# A nanobody against a putative Se/S carrier protein-like domain

The target was the putative Se/S carrier protein-like domain-containing protein from Syntrophomonas, possibly just one domain of it.

Target sequence: MSNELLRSNNYALLTFASTSHALKAEKLLKSRQADFLVIPTLREISTSCGLSIKIAPANLLDYYNYLSGNKVLIEGTYQVAKEGKKNRVEQIQV

Starting nanobody (VHH), with both chains numbered sequentially: QVQLQESGGGLVQAGGSLRVSCAASGRIIEIYVMAWFRQAPGKEREFLAAMDSSGTTNYGDSVRGRFTISRDYAKNSVDLQLDGLRPEDTAVYYCAALIAYRDGGKRVPKIYWGQGTQVTVSS

Here is the predicted structure of the unmutated complex.
């Protein structure tokens, strides 16, 4: 995991249908040494599971394709930009 | 609202090169990332390369060092240069992108896929 992702103000966020799917996603991404963080789902997002995966935008299409191909049920995908003290959160249509 | 159009596919001999291009058109506010994938018959879709708006790139393991993603500002496209081609590189090459468009005053980011372009590498 890189310090750059931890401190990033511009990132993609994946939410999951259940804790089981979030944990499956974490295991799969770890197995390929992906650059990601598990974080609590942002309070701006209503979701079934309180665990989310934060990733860099450059990796979004790769990791989304990988997780979907391994039958992880991704509930939502979001582009997040931190603007001062606020988050701009936009749901991505997949 | 937004269309992705691939071009540049074709037939090439082993060891040769091709450049495939992806042009995005329509009511675009912002392109967050553009990527290339490929799929050969009977195989899963494979990630090849991506470039985000900052110019940061990422490459799939199977193609690192042989394929290069770049922007072509004159054509408003993102290209993939395919060098050192082998028969096993034969596939349909797909462009994908995360693009924001405006829908009734609302900014809407969406993942778009192109129709694909065939690359065939003969021995």
């Amino acid at each position: 995991m890189s310090n750059e992702l931890l401190r990033s103000n511009n990132y993609a966020l994946l939410t999951f249908a259940s804790t089981s799917h979030a944990l499956k996603a974490e295991k799969l991404l770890k197995s390929r040494q992906a650059d990601f963080l598990v974080i609590p789902t942002l309070r701006e997002i209503s979701t079934s599971c309180g665990l989310s995966i934060k990733i860099a935008p450059a990796n979004l299409l790769d990791y989304y394709n990988y997780l979907s191909g391994n039958k992880v049920l991704i509930e939502g995908t979001y582009q997040v930009a931190k603007e001062g003290k606020k988050n701009r959160v936009e749901q991505i249509q997949v | 609202q937004v269309q992705l159009q691939e071009s540049g596919g074709g037939l090439v001999q082993a060891g040769g090169s091709l450049r495939v291009s992806c042009a995005a058109s329509g009511r675009i506010i912002e392109i967050y990332v553009m990527a290339w994938f490929r799929q050969a018959p009977g195989k899963e879709r494979e990630f090849l390369a991506a470039m985000d708006s900052s110019g940061t790139t990422n490459y799939g393991d199977s193609v690192r060092g042989r394929f290069t993603i770049s922007r072509d500002y004159a054509k408003n496209s993102v290209d993939l240069q395919l060098d050192g081609l082998r028969p096993e590189d034969t596939a349909v090459y797909y462009c994908a992108a995360l693009i924001a468009y405006r829908d009734g005053g609302k900014r809407v980011p969406k993942i778009y896929w192109g129709q694909g372009t065939q690359v065939t590498v003969s021995s």

All structures and binding outcomes here were estimated by computation, and none has been measured.

## CDR3 and the target's C-terminal segment

V108I scored about level with the starting design, which served as the template until a variant outscored it. Both valine and isoleucine lay against target Q93, so the extra carbon in CDR3 found no new partner.

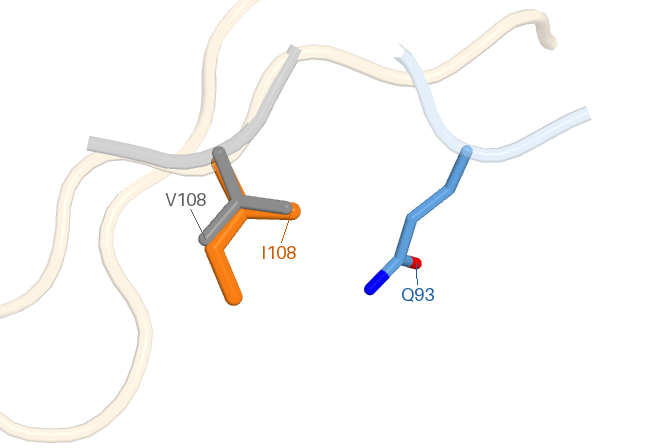
V108I beside target Q93, with the old side chain gray, the new one orange and target residues blue. In every panel, a dashed line is a polar contact in that particular model; the text goes by what most predictions agree on, which may be fewer bonds.

A35G/R107I/P109V left predicted binding essentially unchanged. Glycine gave up most of the contact with target L61, and isoleucine removed both a salt bridge to target E90 and a positive charge near target R88. Those electrostatic changes may have offset each other. Valine preserved the proline's contacts, including its backbone hydrogen bond to target Q93.

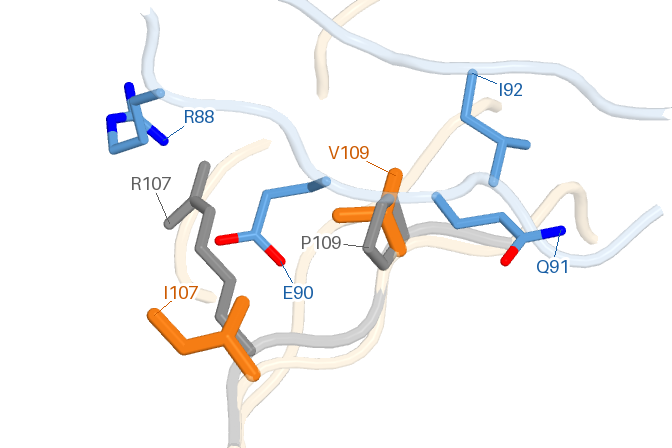
P109V and R107I with target R88, E90, Q91 and I92.

D52Y/R107T/K110R was neither favored nor disfavored by the calculation. In CDR2, tyrosine lost the aspartate's contact with target A58 and only grazed target P57. The salt bridge to target E90 disappeared again, while arginine took over the lysine's place against target Q93.

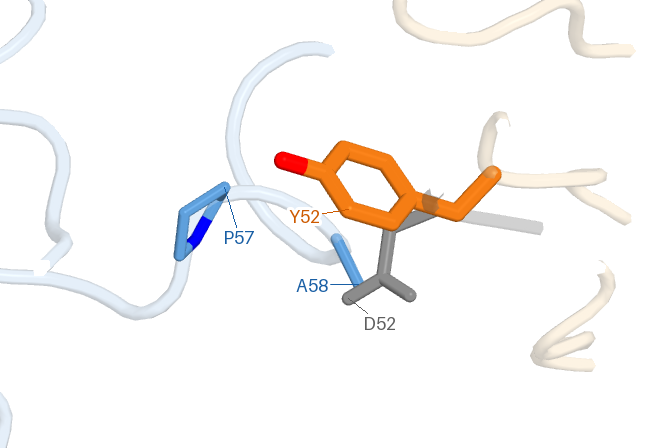
D52Y with target P57 and A58.

A50I/P109L/K110H was predicted to impair binding severely. In the template, binder A50 had brushed target A58, while binder P109 and K110 ran along the target's C-terminal segment. The variant could not be placed reliably on the target, so no new contacts were available to explain the loss.

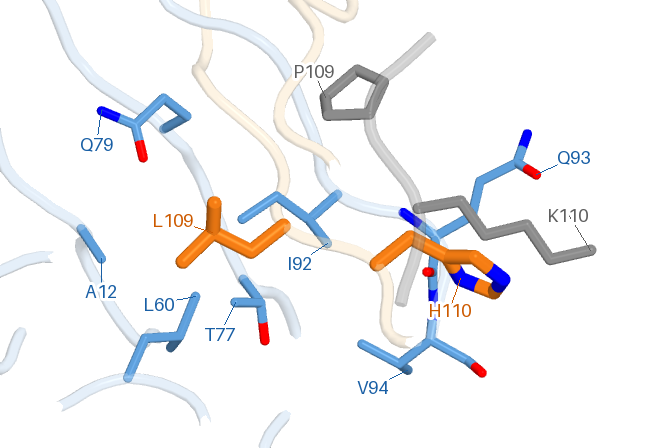
P109L and K110H overlaid on the template's pose, near target Q79, I92, Q93 and V94.

With I111T, the modelled interaction held steady. The smaller, more polar threonine lost hydrophobic contact with target L61 and I92, but still met target V94 and kept the backbone hydrogen bond to target Q93. That main-chain pairing may have mattered more than full side-chain contact.

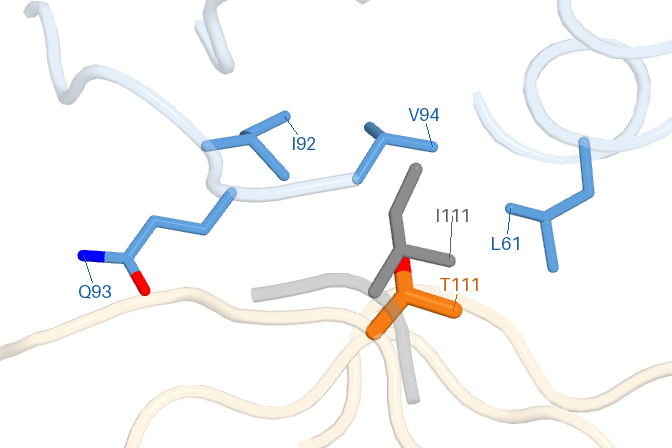
I111T among target L61, I92, Q93 and V94.

## The surface facing target L61

A96Y scored far below the template. At the base of CDR3, alanine had scarcely reached target L61, whereas tyrosine pressed against it. Binder W113 also gained contact with that leucine, but binder V33 and A35 lost theirs, and framework F37 left target N65. The bulky ring probably disturbed the way the target helix sat on the nanobody.

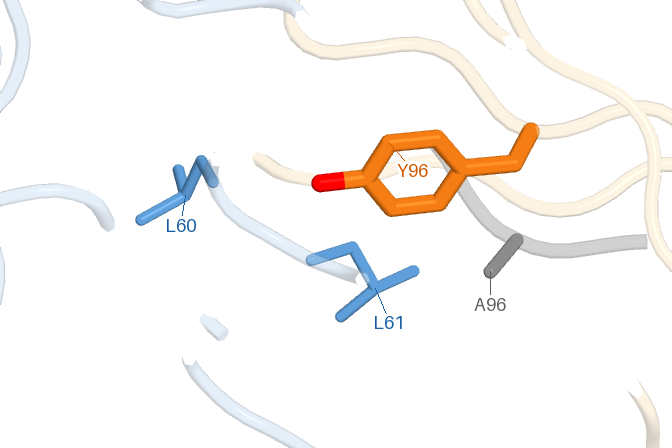
A96Y with target L60 and L61.

The calculation strongly disfavored V33R/A96F/P109R and gave no dependable arrangement of the complex. Charged side chains replaced nonpolar ones that had met target L61 and I92, and binder position 96 again received a ring. The ring was a plausible cause given A96Y, although the arginines may have contributed.

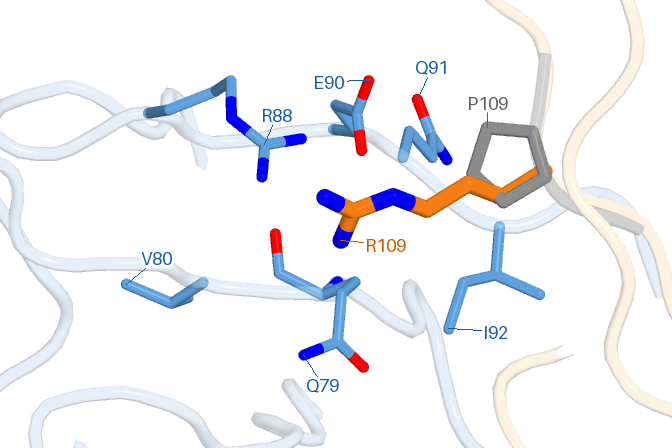
P109R overlaid on the template's pose, near target Q79, R88, E90 and I92.

A35Q/R107Y/K110Q made the modelled interaction much weaker. The glutamines kept contact with target L61 and Q93, respectively, and tyrosine exchanged the salt bridge to target E90 for a hydrogen bond to target R88. As with A96Y, binder V33 lost target L61 and binder F37 lost target N65. This suggested crowding at the helix, though A35Q was not tested alone.

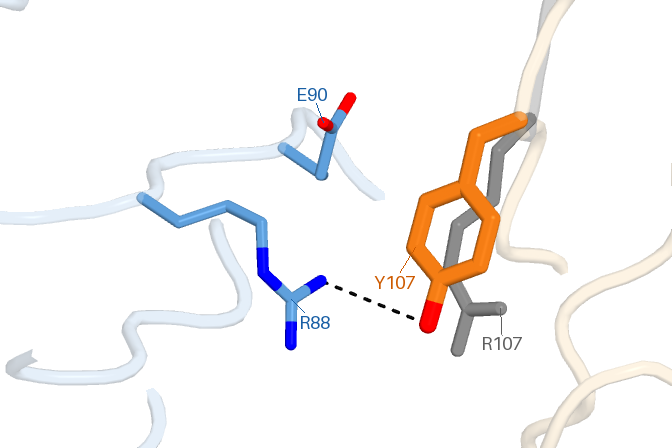
R107Y with target R88 and E90.

## CDR1, CDR2 and the neighboring CDR3 residues

Y32K/K110T/I111L had little predicted effect. In CDR1, lysine stayed against target Q79 and replaced the tyrosine's hydrogen bond to target E90 with a salt bridge. Threonine still met target Q93, while leucine kept target L61 and V94 but lost I92. A new charge pair was not enough to lift this combination.

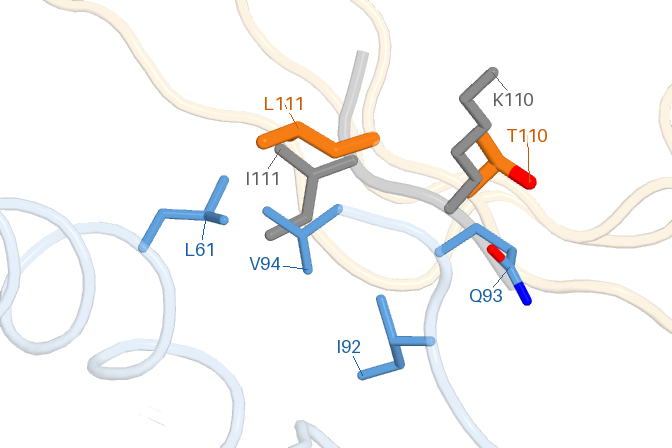
I111L and K110T with target L61, I92, Q93 and V94.

S54D scored much like the template. Neither serine nor aspartate made lasting contact with the target from this CDR2 position, so the added charge had no evident partner.

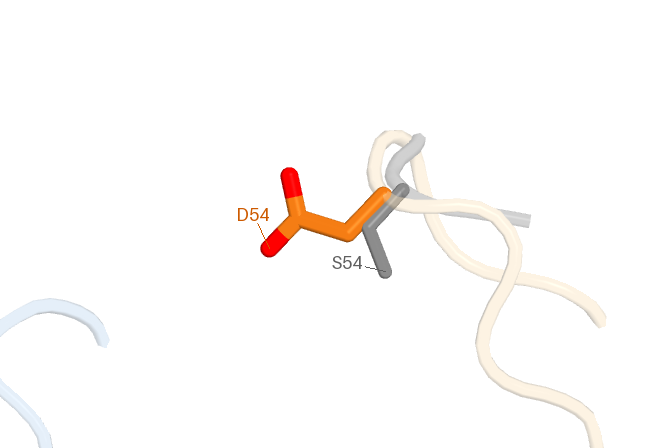
S54D, with no target residue close enough to draw.

D52S/L98I/P109T was computed to be highly unfavorable. Binder D52 had rested against target A58, and binder L98 and P109 against target I92. No trustworthy model of the new complex emerged, leaving the cause unresolved.

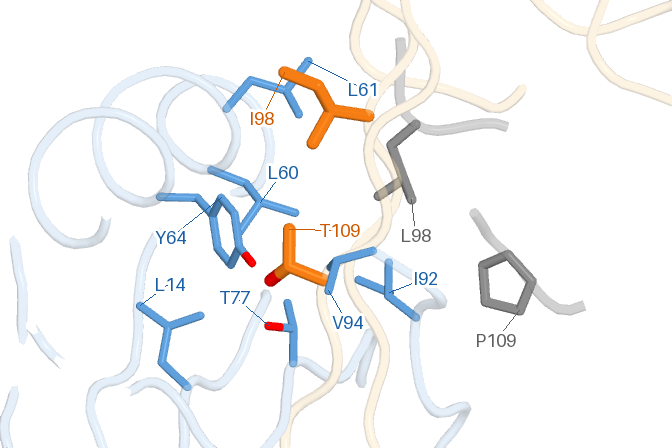
P109T and L98I overlaid on the template's pose, near target L60, L61, I92 and V94.

Y32P was predicted to improve binding, and this variant became the template. Proline gave up the hydrogen bond to target E90 and most contact with target Q79. In its place, binder L98 reached that glutamine and binder R107 formed a hydrogen bond to it. Removing the large ring may have let CDR3 settle closer, or proline may have helped shape CDR1.

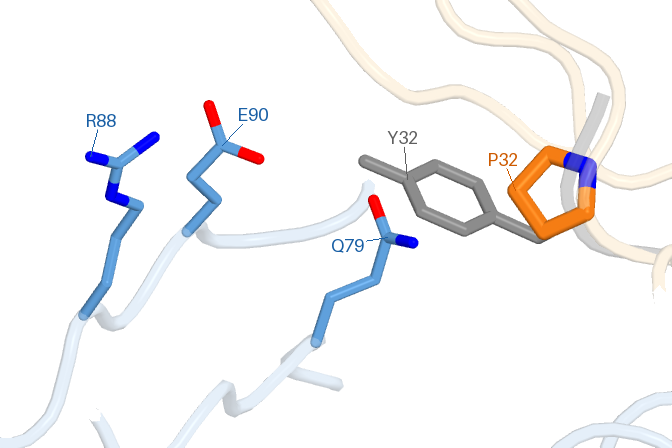
Y32P with target Q79, R88 and E90.

## CDR3 at the patch around target L61 and I92

A97F/R107N/I111M scored far below the new template. Methionine retained the isoleucine's contacts and extended to target L60 and Y64, but phenylalanine only skimmed target L61, as alanine had. Asparagine lost both the salt bridge to target E90 and the hydrogen bond to target Q79. The broader hydrophobic contact did not rescue the combination, and no single substitution could be blamed.

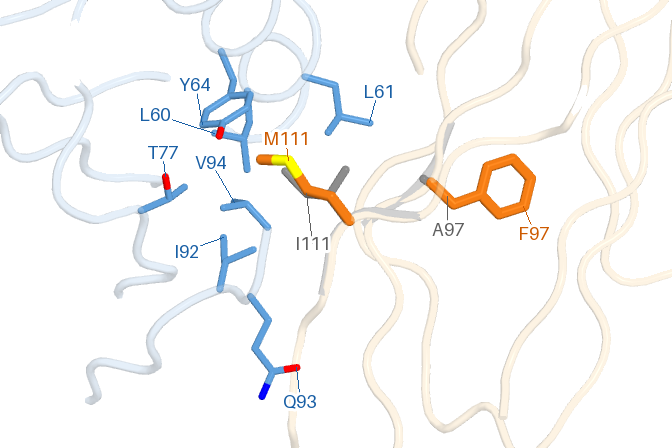
I111M and A97F with target L60, L61, Y64, I92 and V94.

For P32L/L98P/P109L, the calculation showed no clear preference, and the template stayed. The leucine in CDR1 restored contact with target Q79, and binder L109 reached target E90 as well as I92. Meanwhile, proline at binder position 98 largely withdrew from the target, and binder R107 lost its hydrogen bond to target Q79. Gains and losses may have balanced.

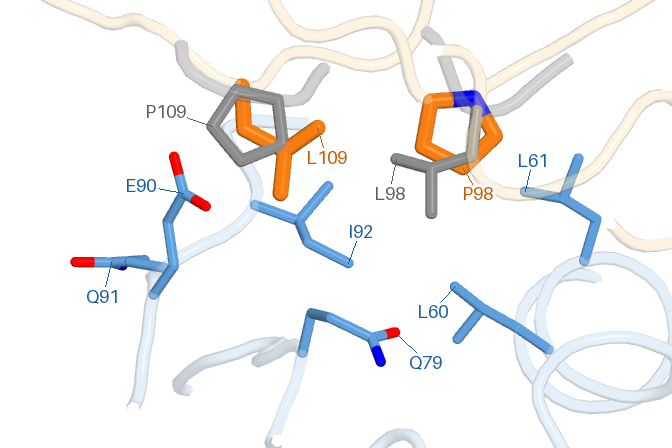
P109L and L98P with target L60, L61, Q79, E90 and I92.

With L98P/P109L/I111V, the modelled interaction got stronger, and all three substitutions joined Y32P in the template. Binder L109 spread across target Q79, E90 and I92, while binder P98 touched the target only lightly. Valine lost target I92 but retained L61, V94 and the backbone pairing with Q93. In CDR1, E30 gained a hydrogen bond to target Q79, and P32 settled against the same residue.

This variant differed from the preceding one only in having proline rather than leucine at 32 and valine rather than isoleucine at 111. The smaller residues may have allowed a closer fit, but their contributions were not separated.

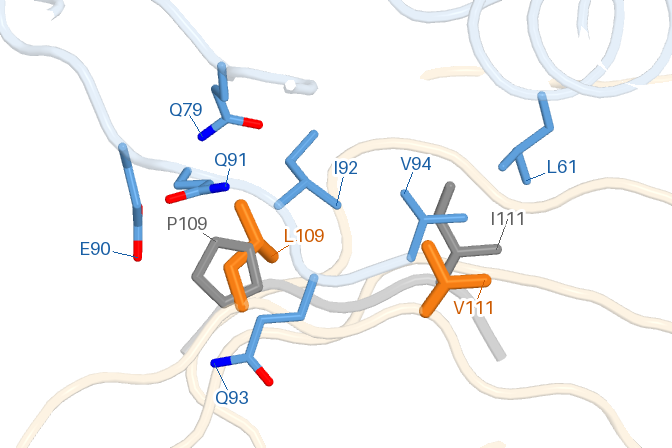
P109L and I111V with target L61, Q79, E90, I92, Q93 and V94.

## The loops near target P57 and the interface margin

E30S/T56F/P98Y was heavily disfavored by the calculation. Serine lost the hydrogen bond to target Q79, while phenylalanine kept the threonine's contact with target A58. Tyrosine reached target L60, L61 and I92 and hydrogen-bonded to the backbone of target P57. However, binder P32, A35 and D52 each lost contact with a target residue, as might happen if the ring wedged the surfaces apart.

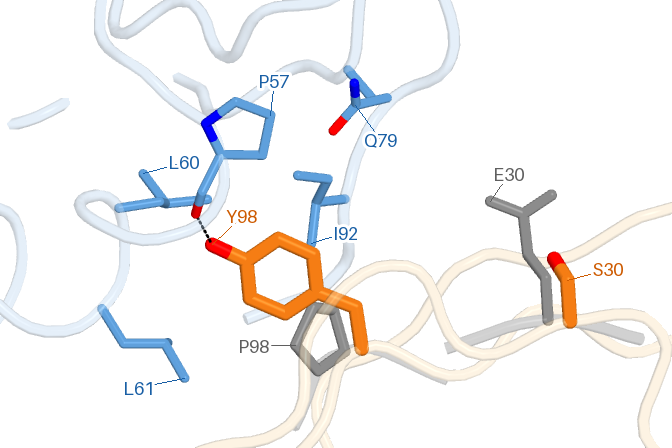
P98Y and E30S with target P57, L60, L61, Q79 and I92.

V33I/A35S/P98F weakened the modelled interaction sharply. Isoleucine stayed against target P57, serine retreated from target L61, and phenylalanine met target L60, L61 and I92. Binder E30 and P32 lost their hold on target Q79, and framework R45 lost its hydrogen bond to target N65. Both aromatic residues at 98 thus coincided with CDR1 leaving target Q79, which suggested excess bulk, although neither was tested alone.

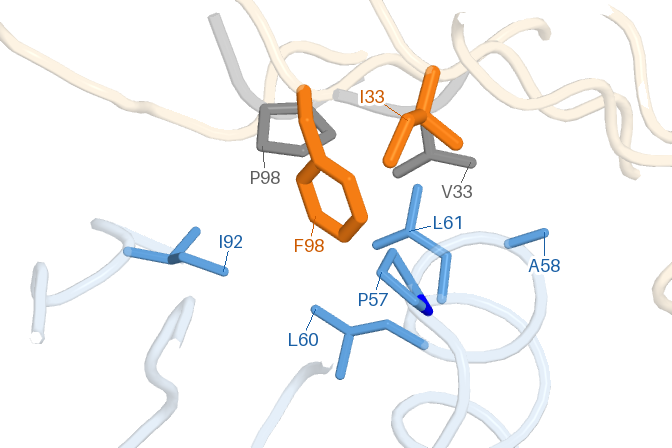
P98F and V33I with target P57, A58, L60, L61 and I92.

Y101F made no appreciable difference to predicted binding and was not kept. This CDR3 ring had no steady contact with the target, with or without its hydroxyl group.

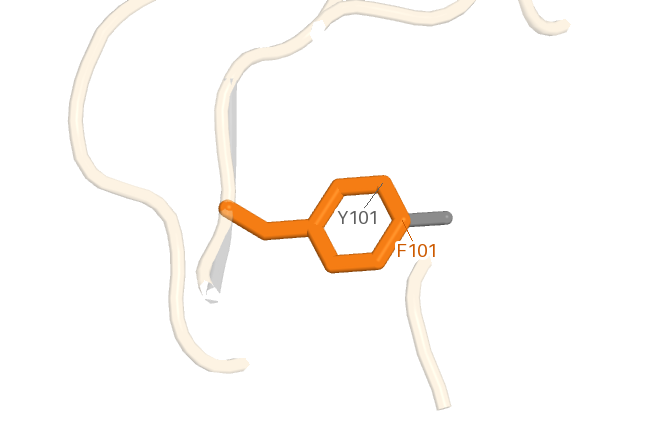
Y101F, with no target residue near enough to show.

## The whole interface

The best design carried Y32P/L98P/P109L/I111V. It scored far above the starting nanobody, and its interface was predicted with confidence.

Final sequence: QVQLQESGGGLVQAGGSLRVSCAASGRIIEIPVMAWFRQAPGKEREFLAAMDSSGTTNYGDSVRGRFTISRDYAKNSVDLQLDGLRPEDTAVYYCAAPIAYRDGGKRVLKVYWGQGTQVTVSS

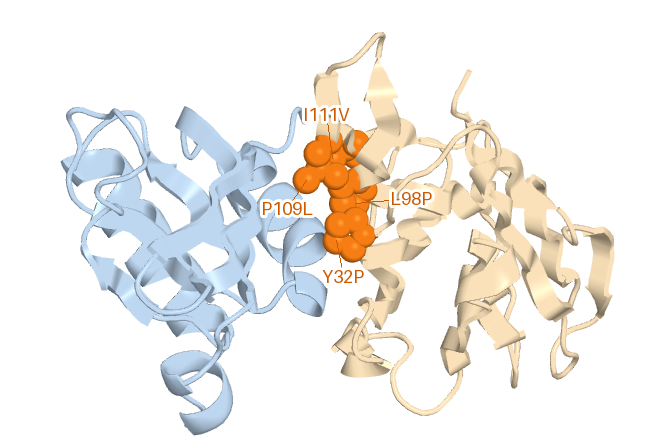
The final complex, with the target pale blue, the binder pale orange and side chains that differ from the start as orange spheres.

The predictions favored a binder that held the target helix around L61 while pairing with the target's C-terminal segment. Binder positions 109 and 111 made backbone hydrogen bonds to target Q93 through several side-chain changes. The preferred combination had nonpolar residues at both: leucine at 109 across target Q79, E90 and I92, and valine at 111 against target L61 and V94.

At target Q79, the calculation favored a compact proline at binder position 32, the only substitution predicted to help on its own. In the best design, binder E30 added a hydrogen bond there. Binder R107 supplied a salt bridge to target E90, although some combinations lost it without predicted cost. Binder positions 54, 101 and 108 tolerated the single substitutions tried.

Along the helix, the favored design kept small A35 and aromatic F37 of the binder against target L61, framework F47 against target D62, and binder V33, D52 and T56 around target P57 and A58. Polar side chains completed this surface, with binder N58 hydrogen-bonded to target N59 and D62, and binder R45 to target N65.

The predictions argued chiefly against added bulk near target L61. The evidence was direct for tyrosine at binder position 96, and came only from combinations for rings at 97 or 98 and glutamine at 35. Several of these larger residues made new contacts in variants that scored far lower, so the calculation appeared to favor compact side chains that let the rest of the interface stay in place.